# Antibody design against an archaeal HAD hydrolase family protein

Target, an archaeal HAD hydrolase family protein: MDLNSIPEKKGRVDQSRKCFLDNNKIMMVITDVDGVLTDGSMYYSENGELLKCFSTRDGMGFELLRMNNIIPVIITKENSRIVLSRAAKISVEEVHVGITDKLLKGLEIMNKYDIKAQNVAFIGDDINDLSLLEVVGFPCCPDDAEDLVKNKVKYICERKGGHGAFRELVNMIIWSNESKN

Starting antibody Fv: VH: EVQLQESGPSLVKPSQTLSLTCSVTGDEESKDSVSWIRKFPGNKLEYMGYIHYFGETSYHPSLKSRISITRDTSKNQYYLQLNSVTTEDTATYYCARPKGFYWGQGTSVTVSS VL: DIVLTQSPATLSVTPGDSVSLSCRASQSIGKGLHWYQQKSHESPRLLIKYAKDIDSGIPSRFSGSGSGTDFTLSINSVETEDFGMYFCQQGYYGPSTFGGGTKLEIK

Folding the sequences together gives this model.
Amino acid sequence: MDLNSIPEKKGRVDQSRKCFLDNNKIMMVITDVDGVLTDGSMYYSENGELLKCFSTRDGMGFELLRMNNIIPVIITKENSRIVLSRAAKISVEEVHVGITDKLLKGLEIMNKYDIKAQNVAFIGDDINDLSLLEVVGFPCCPDDAEDLVKNKVKYICERKGGHGAFRELVNMIIWSNESKN
Amino acid sequence: EVQLQESGPSLVKPSQTLSLTCSVTGDEESKDSVSWIRKFPGNKLEYMGYIHYFGETSYHPSLKSRISITRDTSKNQYYLQLNSVTTEDTATYYCARPKGFYWGQGTSVTVSS
Amino acid sequence: DIVLTQSPATLSVTPGDSVSLSCRASQSIGKGLHWYQQKSHESPRLLIKYAKDIDSGIPSRFSGSGSGTDFTLSINSVETEDFGMYFCQQGYYGPSTFGGGTKLEIK
């Protein structure tokens, strides 16, 4: 139980953080939606989910990725028109909803762009993200991710899902890629 | 239907540069991701490298000092140069597009005096 | 580099036999393994992608299994057209690598 603590991975600019980012240049960032781009809250009615709350900080994160020739990818298990609408607003072309096997979908997208797993970052928060987290070169999670996920990632954000965790990852990747030049 | 076709010399002398062209047709999407693979006479396949759709390249470490992969996006053509060839570079050379798992027909190159 | 080790190197069978070809990766590649068939003077033909997904137009007697480091291509009731070379390939960790191949030949 105590072996699941991960105090040395959390959001710091230090040698451990540099070691986490010493791998290959990141060329693709994959993100989950619920619990990463949102705080995981679900606003339901009799007719299903009505709303999701997204952060403007994360929206700018997607633009920063594109400006730096890094492909943003959204993969979510939920078949959500809200996610499609958000992706359109922030100009994310690689949006994949209703995905039960995130590992397979991730591998298909990596193959589409011929981007190797060591050049991919993935931010996820729950157990259904573990199979893809284990494959990518830079697995990451928000501060409020499940403990089992925290044990498997190279970086735990200081910020929480829906409150800038995705943007924190983006900023760090851009800084790291510039350092590897 | 994407089609890839390799072209170039079938015979190259040792110490010279091997230059090959991959022409891609039938693709209206991104044209940046093309890989080069070769098959040696003993049926061993070697992934040589690729050019990413952003224009960045990645090469097999054993070839890094003498390989160059470039492109001309206006012609949808991709180029392989392999410097200082030896008889051990005799192989069938393929270009491939990983999306869709497309392969060219291959072009046979012999390195011989 | 991720080494893919294929075994056996040669497999001699009679048409109608069922066979299994092995590919072992030196480290986990998840489901990131593809199987190809190559006959003389032809380009590689994709059979199975992502360990188990049969490509369009491939006969159902072919199947793939495995994940992580151990992968198997199975051919149920080999037909005469199936003889040739079989390669596994991973393209998800750089550099991309191929197995040494298994030759399937008539006994």

Numbering is sequential along each chain. The site includes a target helix carrying L103, L104, L107, E108 and M110 through Y113, followed by a loop with D114, K116, A117 and Q118. The light chain covers much of the helix and reaches target D101 and V135. The heavy chain surrounds target D114 and extends to target K25, M27, N69 and I71.

All structures and binding effects described here are computed rather than measured. Each variant is compared with the parent, the best design so far, and only improvements are carried forward.

## The helix face and the site's rim

Problem: Light-chain Y50 in CDR-L2 lies against the target helix. What does Y50F do?

Solution: Y50F is expected to reduce affinity. Phenylalanine keeps the tyrosine's contacts with target L104, L107 and E108 and even adds N111, so the contacts do not explain the decline. The missing hydroxyl may suit this partly polar surface, although it has no modelled hydrogen bond to the target.

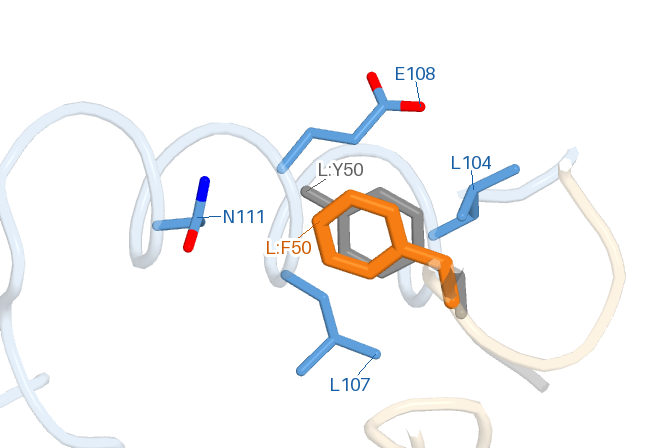
Light-chain Y50F is shown with the old side chain in gray, the new one in orange, and target L104, L107, E108 and N111 in blue. Only one of the repeated predictions is pictured each time, with dashes for its possible hydrogen bonds; the text goes by what most predictions agree on, which may be fewer bonds.

Problem: What follows when heavy-chain F54S replaces a CDR-H2 aromatic ring with a small polar group?

Solution: F54S is predicted to be neutral. Phenylalanine rests on target N69 and I71, whereas serine finds no lasting partner. Heavy-chain S33 also loses its hydrogen bond to the target Y113 backbone, and heavy-chain H52 loses contact with target I115. These interactions appear dispensable in this parent.

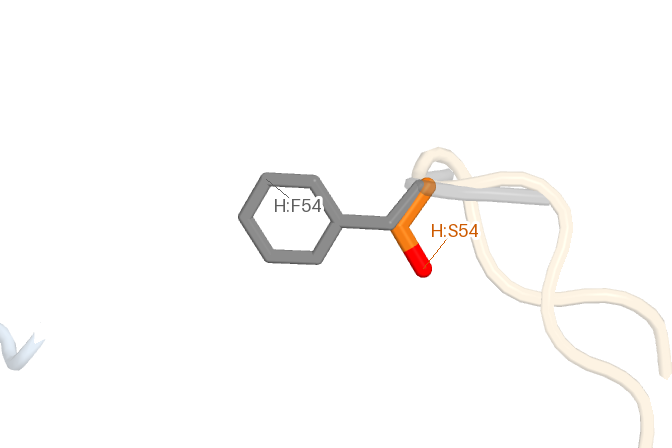
Heavy-chain F54S is shown with the old binder laid onto the new pose.

Problem: Light-chain K31 in CDR-L1 carries a positive charge. How does K31Y fare?

Solution: K31Y performs about as well as the parent in silico. A salt bridge to target D101 gives way to packing against target L103 and L104. The aromatic ring's hydrophobic contact plausibly compensates for the lost charge pair.

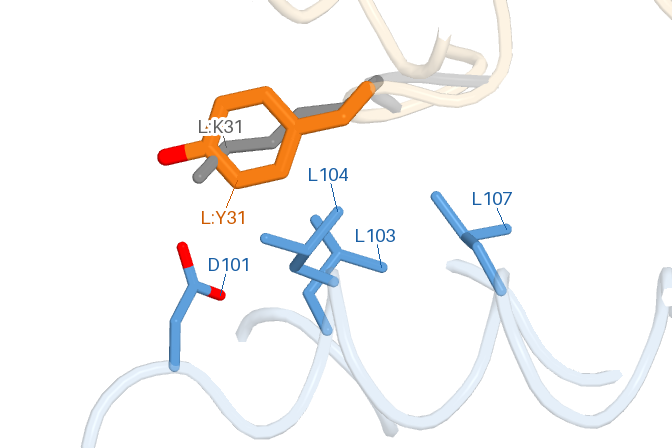
Light-chain K31Y appears with target D101, L103, L104 and L107.

## CDR-H3 and CDR-L1 along the helix

Problem: Heavy-chain G100Y adds a large side chain to CDR-H3. What is the effect?

Solution: The predicted effect of G100Y is negative. Glycine only grazes target N111, and tyrosine makes no consistent target contact. Glycine permits backbone shapes that other residues disfavor, so the mutation may disturb the loop while offering nothing in return.

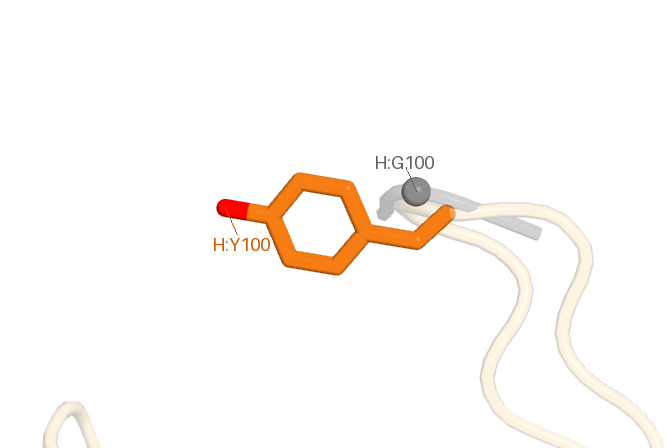
Heavy-chain G100Y is shown in close-up.

Problem: Light-chain G30V gives a CDR-L1 glycine a small, branched side chain. How does it compare?

Solution: G30V is predicted to be tolerated, with no clear gain. Glycine brushes target L103, while valine settles against target V135. Elsewhere, heavy-chain S33 loses its hydrogen bond to the target Y113 backbone. The new hydrophobic contact apparently adds too little to improve the design overall.

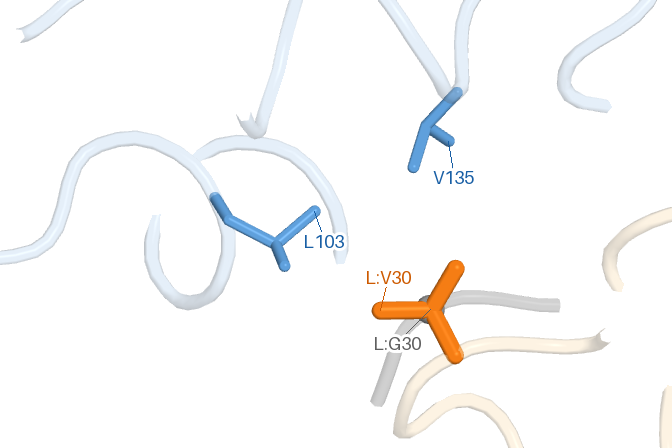
Light-chain G30V appears with target L103 and V135.

Problem: Heavy-chain P98 sits in CDR-H3 near the end of the target helix. What does P98Y do?

Solution: P98Y is predicted to be severely damaging. Proline fits against target D114, and its backbone hydrogen-bonds to target N111. The variant cannot be placed reliably on the target, so its contacts are unknown. Tyrosine may crowd this spot, or the loop may depend on proline's rigidity.

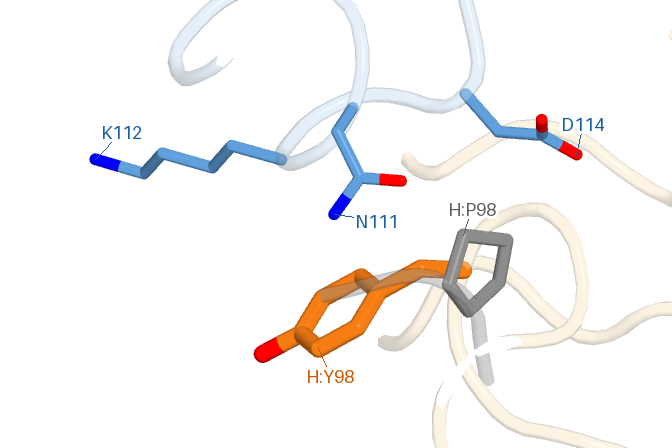
Heavy-chain P98Y is laid onto the parent's pose, with target N111, K112 and D114.

Problem: Heavy-chain K99 in CDR-H3 lies near another positive residue, target K112. What happens when K99D reverses its charge?

Solution: K99D is expected to reduce affinity greatly. Despite the like charges, the parent's lysine packs against target K112. The variant has no dependable binding pose, leaving the cause uncertain. Lysine's long hydrocarbon stem may supply packing that the short aspartate cannot, so charge alone is a poor guide here.

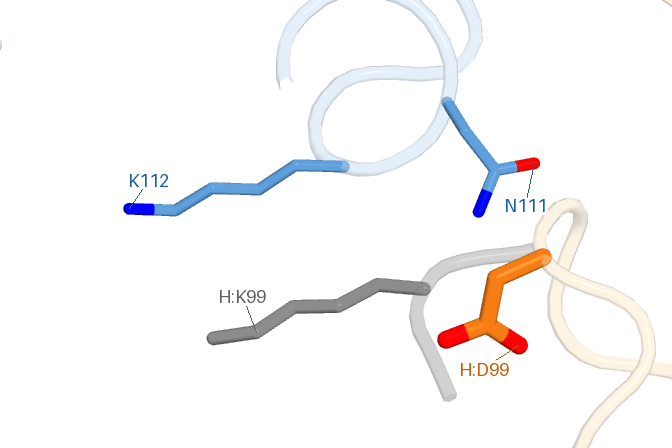
Heavy-chain K99D is laid onto the parent's pose, with target N111 and K112.

## The flanks of the site

Problem: Heavy-chain E56L makes an acidic CDR-H2 position hydrophobic. How does the variant fare?

Solution: E56L underperforms in silico by a wide margin. Glutamate forms a salt bridge with target K25, whereas leucine contacts target M27 instead. Unlike the exchange at light-chain position 31, hydrophobic packing seems unable to replace this charge pair.

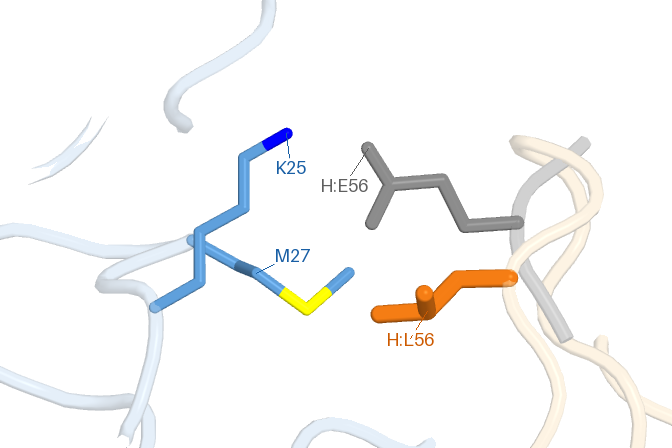
Heavy-chain E56L appears with target K25 and M27.

Problem: Light-chain G30Q places a long, polar side chain in CDR-L1. What is the result?

Solution: G30Q is predicted to be beneficial, and this variant becomes the parent. Where glycine only skimmed target L103, glutamine packs against both L103 and V135. Valine contacted just V135 and was neutral, which suggests that the reach to span both target residues matters more than hydrophobicity alone.

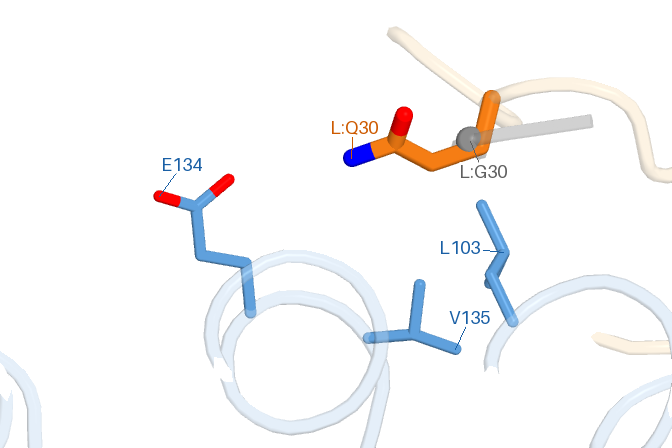
Light-chain G30Q appears with target L103, E134 and V135.

## CDR-H1

Problem: What does heavy-chain D32Y do by exchanging a short acid for an aromatic residue?

Solution: D32Y is expected to enhance affinity and joins light-chain G30Q in the parent. Aspartate has no stable target contact, but tyrosine lies against target K112 and Y113. A broad ring suits both a lysine stem and another aromatic residue. That packing probably outweighs the accompanying loss of the hydrogen bond from heavy-chain S33 to the target Y113 backbone.

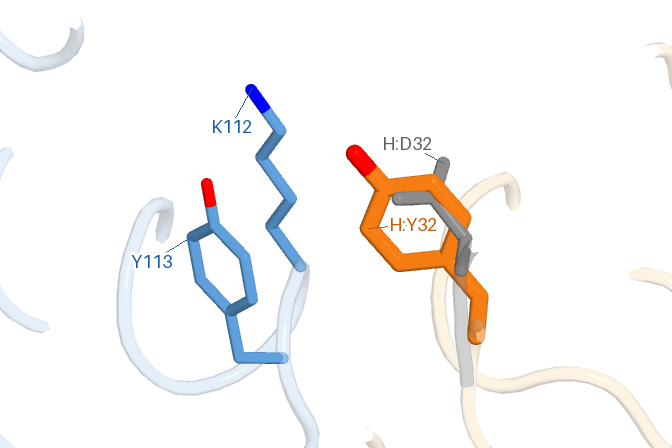
Heavy-chain D32Y appears with target K112 and Y113.

Problem: Heavy-chain E29D shortens a side chain while keeping its charge. What is the effect?

Solution: The predicted effect of E29D is positive, and the mutation is carried forward. Neither residue touches the target consistently, so direct contacts do not explain the gain. An influence on the shape of CDR-H1 is one possibility.

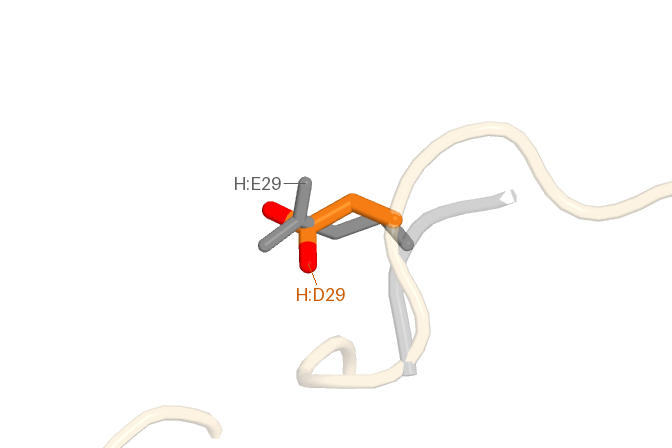
Heavy-chain E29D is shown in close-up.

## Around target Y113 and D114

Problem: Heavy-chain H52R puts a long, positive side chain into CDR-H2. How does it compare?

Solution: H52R is predicted to be strongly deleterious. Both residues contact target M27, but other interactions shift. Heavy-chain S33 loses the hydrogen bond it makes to target D114 in the current parent, and light-chain Y93 loses its packing with target V135. Heavy-chain K31 gains a salt bridge to target E93. Changes across both chains suggest that arginine disturbs how the antibody sits.

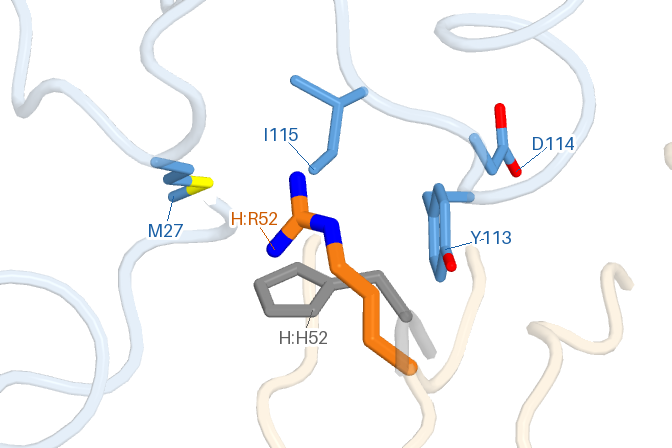
Heavy-chain H52R appears with target M27, Y113, D114 and I115.

Problem: What happens when heavy-chain P98Q replaces the CDR-H3 proline with a flexible amide?

Solution: P98Q greatly underperforms the parent in silico. Glutamine keeps the backbone hydrogen bond to target N111 and the contact with D114, and adds packing against N111. Elsewhere, heavy-chain K31 pairs with target E93 and heavy-chain H52 reaches target I115. However, heavy-chain Y32 loses target Y113, and heavy-chain S33 switches its hydrogen bond from target D114 to the Y113 backbone. With tyrosine also damaging here, proline's compact, constrained ring probably helps position the surrounding interface.

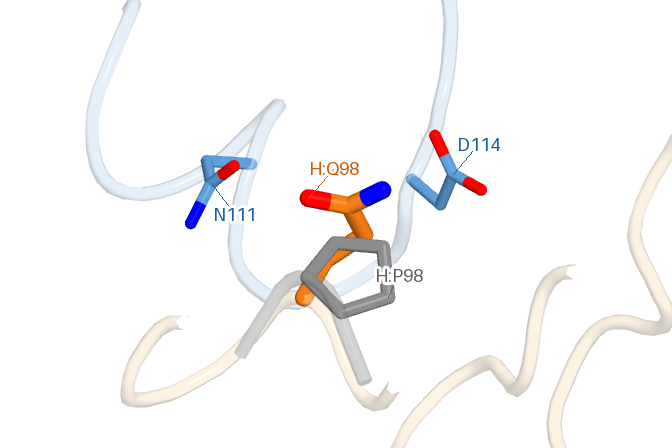
Heavy-chain P98Q appears with target N111 and D114.

Problem: Heavy-chain Y53H gives CDR-H2 a smaller, more polar ring. What follows?

Solution: Y53H is expected to reduce affinity. In this parent, tyrosine rests on target Y113. Histidine keeps that contact and adds target I71, while heavy-chain H52 gains target I115. Heavy-chain S33, however, loses its hydrogen bond to target D114. That loss, or poorer packing by the smaller ring, may explain the decline.

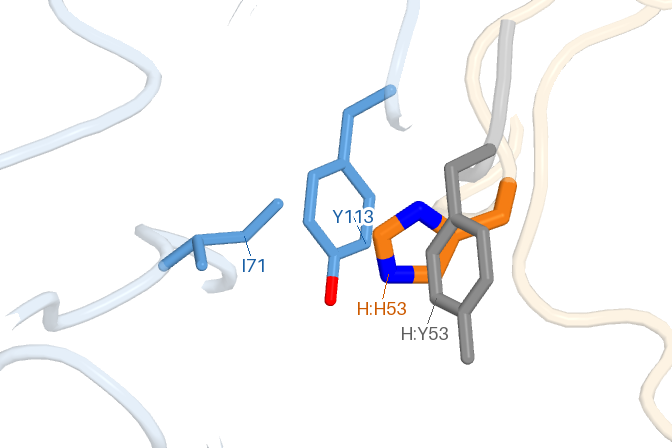
Heavy-chain Y53H appears with target I71 and Y113.

## The whole interface

The best design combines light-chain G30Q with heavy-chain D32Y and E29D. It far outperforms the starting antibody in silico, and its interface is predicted with confidence.

Final sequence: VH: EVQLQESGPSLVKPSQTLSLTCSVTGDEDSKYSVSWIRKFPGNKLEYMGYIHYFGETSYHPSLKSRISITRDTSKNQYYLQLNSVTTEDTATYYCARPKGFYWGQGTSVTVSS VL: DIVLTQSPATLSVTPGDSVSLSCRASQSIQKGLHWYQQKSHESPRLLIKYAKDIDSGIPSRFSGSGSGTDFTLSINSVETEDFGMYFCQQGYYGPSTFGGGTKLEIK

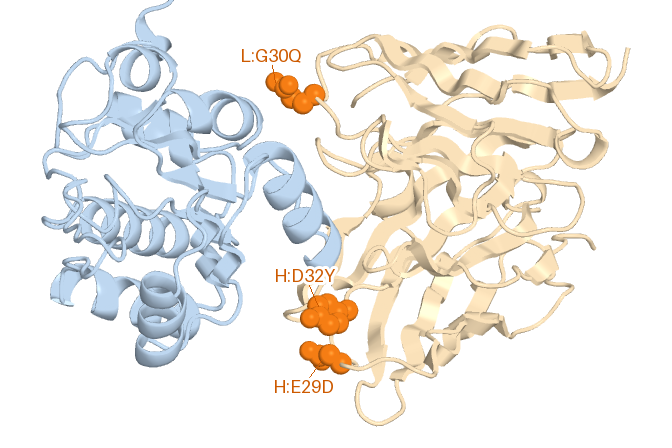
The final complex shows the target in pale blue and the binder in pale orange, with side chains that differ from the start as orange spheres.

The predictions favor hydroxyl groups around target D114, supplied by heavy-chain S33, S35 and Y47, with heavy-chain Y50 and the rigid P98 packed alongside. Nearby, they favor heavy-chain tyrosines at 32 and 53 against target Y113, lysine at 99 against target K112, histidine at 52 beside target M27, and glutamate at 56 opposite target K25. Aspartate is preferred to glutamate at heavy-chain 29, for reasons the contacts leave open.

On the light chain, the models favor Y50 against the target helix and a long polar residue at 30, where glutamine spans target L103 and V135 and, in the final complex, hydrogen-bonds to target E134. Light-chain G91, Y92 and G94 make backbone hydrogen bonds to target K116, A117 and Q118, and light-chain Y92 and Y93 add aromatic packing, although no variant tests these positions. Light-chain 31 tolerates tyrosine, and heavy-chain 54 tolerates serine.

The predictions argue against replacing heavy-chain P98, reversing the charge at heavy-chain 99, removing the acid at heavy-chain 56, or adding bulk at heavy-chain 52 or 100. They favor new packing from underused positions, provided the arrangement around target D114 is preserved.